# Side-chain edits in a minibinder against a pentapeptide repeat protein

The target was a pentapeptide repeat-containing protein from an unclassified *Frigoribacterium*.

Target sequence: MRVERPRWGSAELFDAELRSVHLVGGKIDFLNLRGARLTDVVIEGCTIGELDLGGVQALRVALVDCRIGTLDVTRASLSHTDLRTSDFSRIDGFEGLRGATIDELQLATFAPTMAAHLGLVVG

Starting binder sequence: DKDKLRVLEDAGQLAKNATLYVNLIYDKKTGKYYVEPILEQKGKGGITRQLSDPEEFDDEKSAVKYLEERYGKKKVKKLLKKALKKIEKFKKKQ

Computed backbone of the complex, before any changes:
Amino acid sequence: MRVERPRWGSAELFDAELRSVHLVGGKIDFLNLRGARLTDVVIEGCTIGELDLGGVQALRVALVDCRIGTLDVTRASLSHTDLRTSDFSRIDGFEGLRGATIDELQLATFAPTMAAHLGLVVG
Amino acid sequence: DKDKLRVLEDAGQLAKNATLYVNLIYDKKTGKYYVEPILEQKGKGGITRQLSDPEEFDDEKSAVKYLEERYGKKKVKKLLKKALKKIEKFKKKQ
Repeated sequence: MRVERPRWGSAELFDAELRSVHLVGGKIDFLNLRGARLTDVVIEGCTIGELDLGGVQALRVALVDCRIGTLDVTRASLSHTDLRTSDFSRIDGFEGLRGATIDELQLATFAPTMAAHLGLVVG
Repeated sequence: DKDKLRVLEDAGQLAKNATLYVNLIYDKKTGKYYVEPILEQKGKGGITRQLSDPEEFDDEKSAVKYLEERYGKKKVKKLLKKALKKIEKFKKKQ
């Protein structure tokens, strides 16, 4: 199922089961997927104010060329999940990104957050 | 608007309480077609619709091809059966 150029306000999809879903382009203020089960989900070229993936179970999910204000992955379970090419202003629950794929630019951008998560003190 | 026909078709459920519709729009002044996905959600406060930016097409064939690429030929054939009748009837009304 494919949705082109959404102009969504607050989309409440908590505890949903999404299978083979593709969101392309457009703008979403708040996408609430807390506790959802995601299988074969692609979000591509979207501007999203807040993406709540807290507590999700995700298999084969990609965020491609997205601009995301806040990504919440608190207690998320991610498998074969690709974040490369997307921009995130803030990530909450960083430990929930375990196993996700990131690119080299993201590695540099996430470094302070990863250091803080590990308890490193940067002077 | 008397110059535009809008046909809303059920494209399937995204989630238990969220249904995707496809709004097919025909403008008889320009002969152009538009396709707009609409997500309809049922919640505690009632029904909410999340809109999309319409995609514009110069003819029916282009709009049909676009829909088939997104939703599959079988589903589009079912959706278009009703919509084509409505559009044809609308075109004949002057």

All structures and binding effects described here were predicted by computation, not measured.

## 1. Tyr71 to Phe

Swapped into the starting binder, which was the first template (the best design so far), Tyr71 to Phe greatly impaired predicted binding. This helix tyrosine had hydrogen-bonded to the backbone of target Arg2, and the variant could not be placed reliably on the target. Phenylalanine lacks the hydroxyl, which this template may have needed.

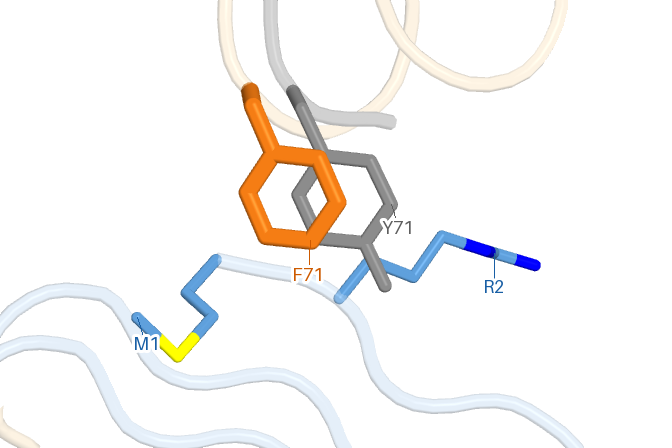
Binder Tyr71 to Phe near target Met1 and Arg2, with the old side chain gray, the new one orange and target residues blue. In every panel, a dashed line is a polar contact in that particular model; the text counts only contacts that most of the models share.

## 2. Gln50 to Ile

Next to the template, the Gln50 to Ile variant was predicted to bind far worse. From its strand, the glutamine had rested against target Trp8 and hydrogen-bonded to the backbone of Gly9 and Ser10. Isoleucine's side chain cannot form such bonds, which may be why no trustworthy complex emerged.

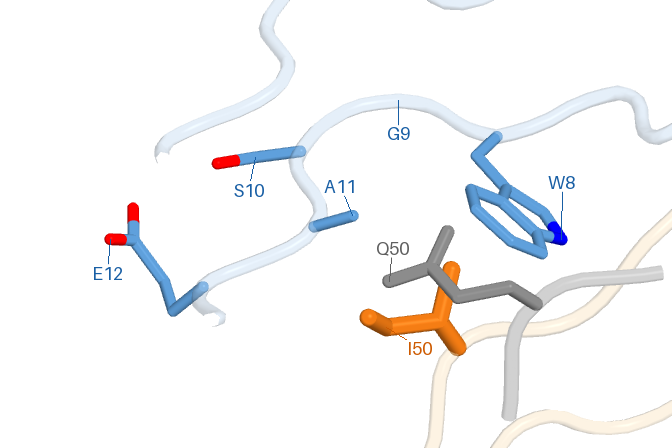
Binder Gln50 to Ile with target Trp8, Gly9, Ser10, Ala11 and Glu12.

## 3. Leu51 to Ile

Benchmarked against the template, Leu51 to Ile ranked far lower for predicted binding. This loop residue had shared a backbone hydrogen bond with target Arg7, and the variant's placement was uncertain. Isoleucine branches close to the backbone and may have favored a different loop shape.

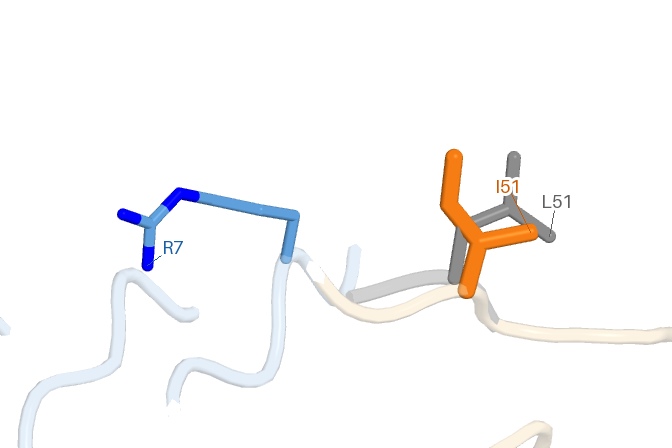
Binder Leu51 to Ile beside target Arg7.

## 4. Leu20 to Tyr

Relative to the template, Leu20 to Tyr was expected to bind far worse. The strand leucine had nestled against target Met1 and Val3, both nonpolar. No dependable arrangement was found with tyrosine, whose larger, hydroxyl-tipped ring perhaps crowded this patch.

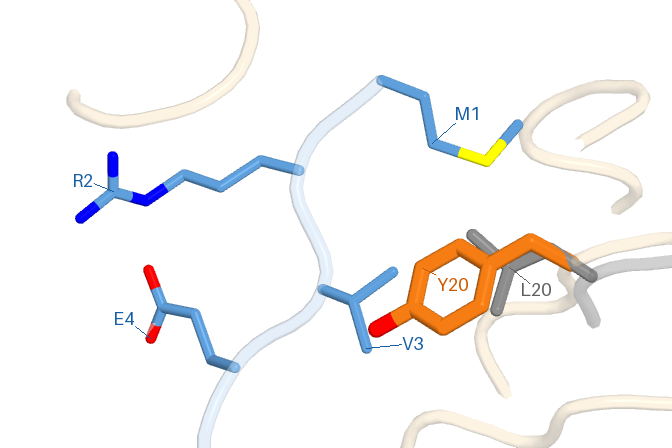
Binder Leu20 to Tyr with target Met1, Arg2, Val3 and Glu4.

## 5. Leu51 to Pro

Per the model, Leu51 to Pro enhanced recognition of the target, and it was carried into the template. The backbone hydrogen bond with target Arg7 persisted, so the contacts did not explain the gain. Proline restricts backbone rotation and may have held the loop in a suitable shape.

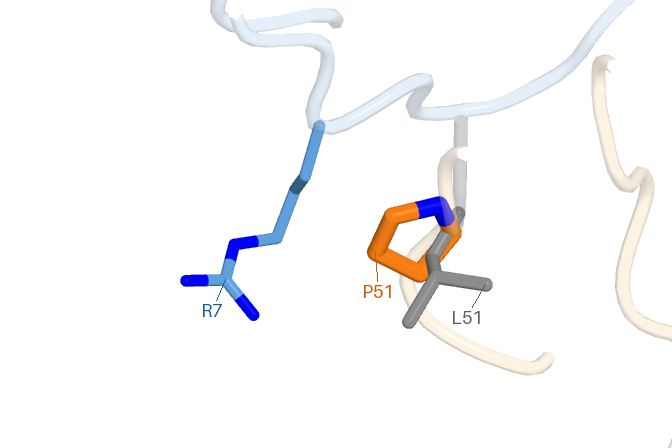
Binder Leu51 to Pro beside target Arg7.

## 6. Tyr66 to Arg

Tyr66 to Arg, in the binder's helix, greatly weakened predicted binding. The tyrosine had only grazed target Glu4. Arginine could in principle pair with that acid, yet the complex was not modelled with confidence. So light a contact explained little, and the ring may have supported the binder's own fold.

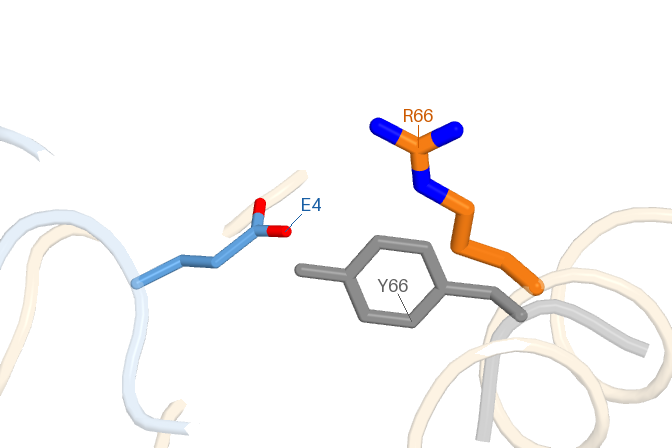
Binder Tyr66 to Arg beside target Glu4.

## 7. Tyr71 to Phe

Swapped into the template that now held Pro51, Tyr71 to Phe boosted predicted binding and was kept. The residue traded its hydrogen bond to the backbone of target Arg2 for nonpolar contact with Met1. Elsewhere, binder Leu39 reached target Ala11, binder Gln41 hydrogen-bonded to the backbone of target Ser10, and the backbone of binder Pro51 hydrogen-bonded to target Trp8.

The same edit had fared far worse in candidate 1, and the templates differed only at position 51. Proline may have steadied the interface enough to make the hydroxyl dispensable.

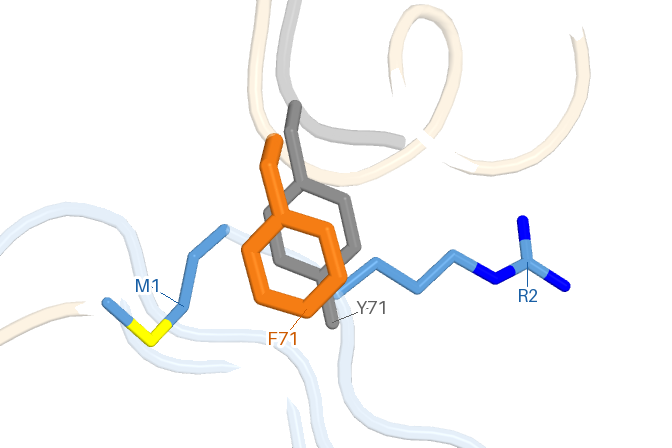
Binder Tyr71 to Phe with target Met1 and Arg2.

## 8. Leu39 to Glu

Next to the template, the Leu39 to Glu variant was predicted to bind far worse. The strand leucine had lain against target Trp8 and Ala11, and the variant had no reliable binding position. Burying a charge against these nonpolar side chains was probably costly.

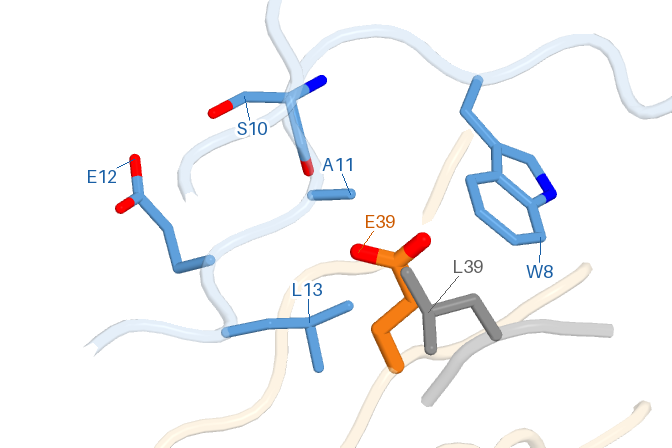
Binder Leu39 to Glu with target Trp8, Ser10, Ala11, Glu12 and Leu13.

## 9. Arg70 to Leu

Benchmarked against the template, Arg70 to Leu ranked far lower for predicted binding. The helix arginine had formed a salt bridge with target Glu4 while lying near the like charge of target Arg2. Leucine removed both charge interactions but still touched both residues and kept the backbone hydrogen bond with Arg2. Binder Leu14 also lost contact with target Leu18. A nonpolar side chain may have suited these charged surroundings poorly.

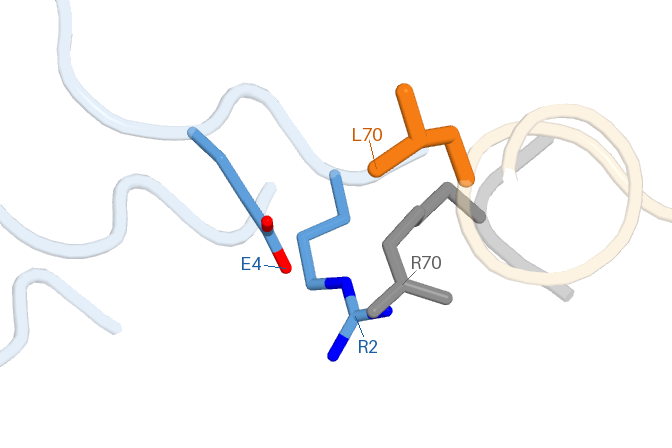
Binder Arg70 to Leu with target Arg2 and Glu4.

## 10. Leu14 to Val

Relative to the template, Leu14 to Val was expected to bind far worse. This strand leucine had fitted against target Met1, Leu13 and Leu18. The variant's placement was doubtful, possibly because valine was too short to span that hydrophobic patch.

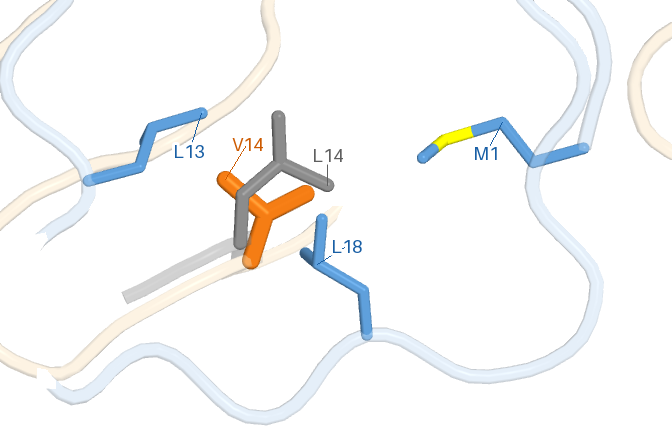
Binder Leu14 to Val with target Met1, Leu13 and Leu18.

## 11. Leu14 to Ile

Per the model, Leu14 to Ile severely impaired recognition of the target. Isoleucine still met target Leu13 but lost Met1 and Leu18. Since it matches leucine in size and, like valine, branches next to the backbone, shape appeared to matter as well as hydrophobicity.

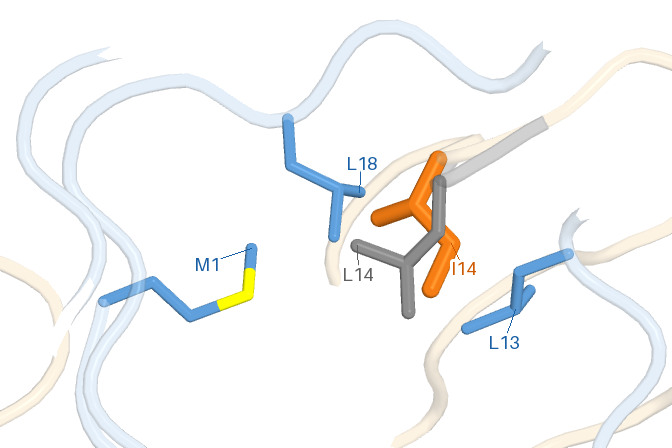
Binder Leu14 to Ile with target Met1, Leu13 and Leu18.

## 12. Pro37 to Lys

Pro37 to Lys, in a binder strand, greatly weakened predicted binding. Lysine kept proline's contact with target Val3 and added a salt bridge with Glu4 and a hydrogen bond to the Arg2 backbone. Binder Leu14 also reached target Val21.

However, binder Leu39 lost target Ala11, binder Gln41 lost its bond to the target Ser10 backbone, and binder Asp53 exchanged a hydrogen bond from its backbone to target Arg5 for a salt bridge. The new contacts seemed to come at the expense of the wider fit.

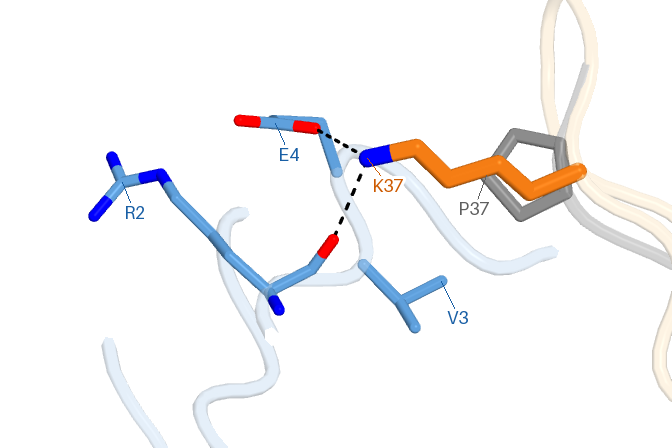
Binder Pro37 to Lys with target Arg2, Val3 and Glu4.

## 13. Ser52 to Pro

Swapped into the template, Ser52 to Pro sharply impaired predicted binding. The loop serine had only brushed the target from Glu4 to Trp8, and no credible complex was obtained with proline. Another rigid residue directly after Pro51 may have distorted the loop where it paired with the target backbone.

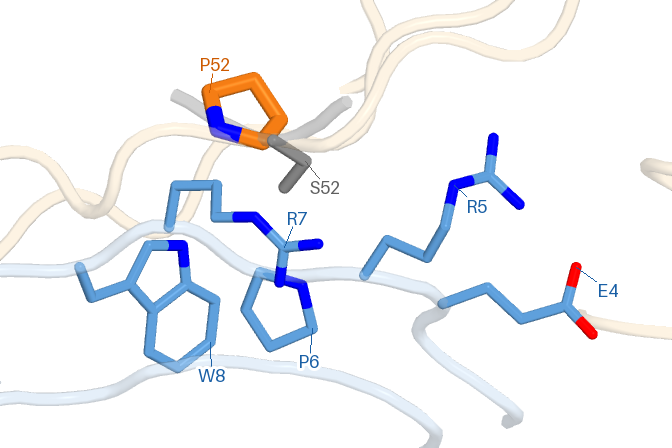
Binder Ser52 to Pro, laid onto the earlier design's pose, with target Glu4, Arg5, Pro6, Arg7 and Trp8.

## 14. Pro51 to Tyr

Next to the template, the Pro51 to Tyr variant was predicted to bind far worse. Tyrosine kept the backbone hydrogen bond with target Arg7 but lost the bond to Trp8. As in candidate 12, binder Leu39 lost target Ala11, and binder Asp53 traded its backbone's bond to target Arg5 for a salt bridge. Proline had now outperformed leucine and tyrosine directly, and isoleucine indirectly, suggesting that loop geometry mattered more than bulk.

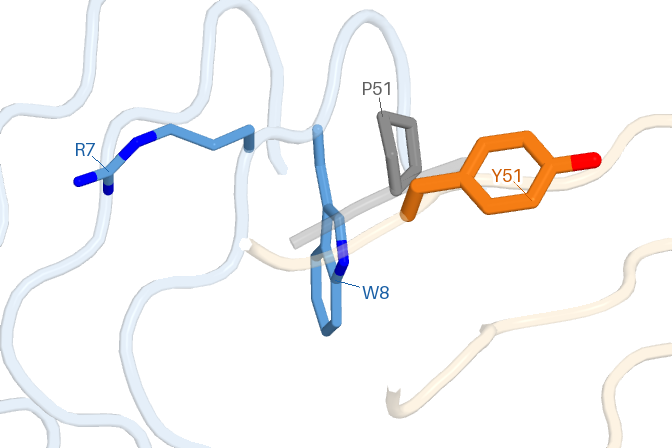
Binder Pro51 to Tyr with target Arg7 and Trp8.

## 15. Arg70 to Asn

Benchmarked against the template, Arg70 to Asn ranked higher for predicted binding and was adopted. Asparagine still touched target Arg2 and kept their backbone hydrogen bond, while giving up the salt bridge and contact with Glu4. Relief of repulsion from Arg2 may have helped, but leucine had removed that charge too and fared far worse. Being small and polar as well as neutral probably made the difference.

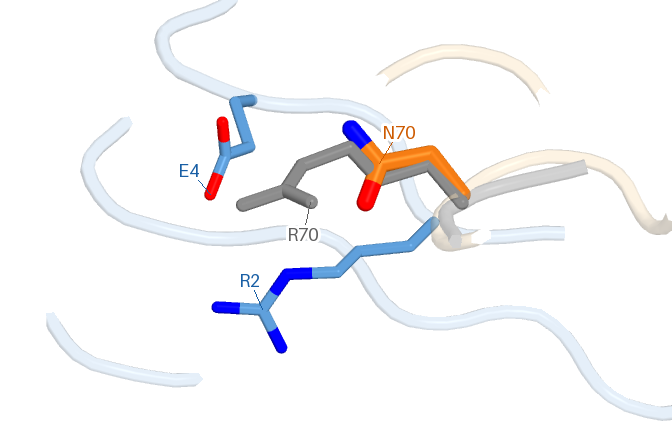
Binder Arg70 to Asn with target Arg2 and Glu4.

## 16. Asp53 to Tyr

Relative to the template, Asp53 to Tyr was expected to bind worse. In this loop, tyrosine still lay against target Arg5 and Arg7 and kept the backbone-to-backbone bond with Arg5. It lost the salt bridge with Arg7 and a further hydrogen bond from its backbone to Arg5. A negative charge appeared to suit these arginines better than a ring.

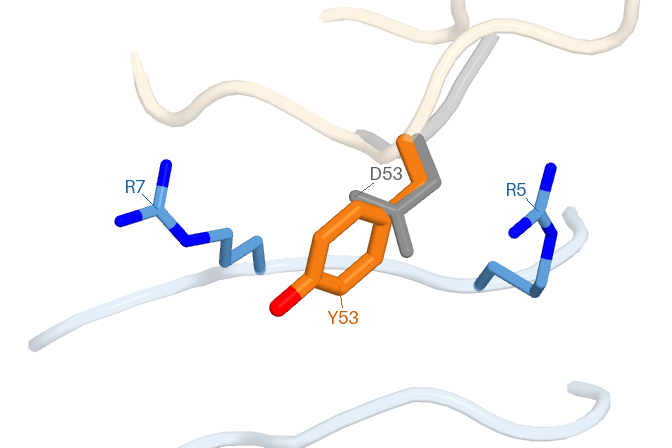
Binder Asp53 to Tyr with target Arg5 and Arg7.

## The final design and what the target wants

The best design was candidate 15, carrying Leu51 to Pro, Tyr71 to Phe and Arg70 to Asn. Its interface was modelled confidently, and its predicted binding was far better than that of the starting binder.

Final binder sequence: DKDKLRVLEDAGQLAKNATLYVNLIYDKKTGKYYVEPILEQKGKGGITRQPSDPEEFDDEKSAVKYLEENFGKKKVKKLLKKALKKIEKFKKKQ

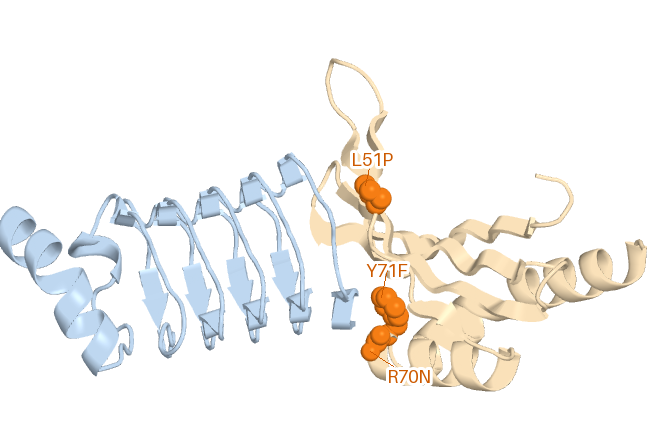
The whole final complex, with the target pale blue, the binder pale orange and side chains that differ from the start shown as orange spheres.

The predictions favored closely fitted nonpolar side chains on the target's hydrophobic patches: binder Leu14 against Met1, Leu13 and Leu18, Leu20 and Pro37 against Val3, and Leu39 against Trp8 and Ala11. Phe71 suited target Met1, but only once Pro51 was present.

Along the target's Arg5 to Ser10 stretch, they favored backbone pairing through binder Pro51 and Asp53, a flexible Ser52, an acid at position 53 for target Arg7, and Gln50 to hydrogen-bond to the target backbone. Binder Gln41 and Glu55 added polar contacts but were never edited. Near target Arg2 and Glu4, the preferred binder residues were the small, neutral, polar Asn70 and the aromatic Tyr66.

The predictions argued against branching next to the backbone at binder positions 14, 50 and 51, tyrosine at 20, 51 and 53, charges at 37, 39 and 66, proline at 52 and leucine at 70.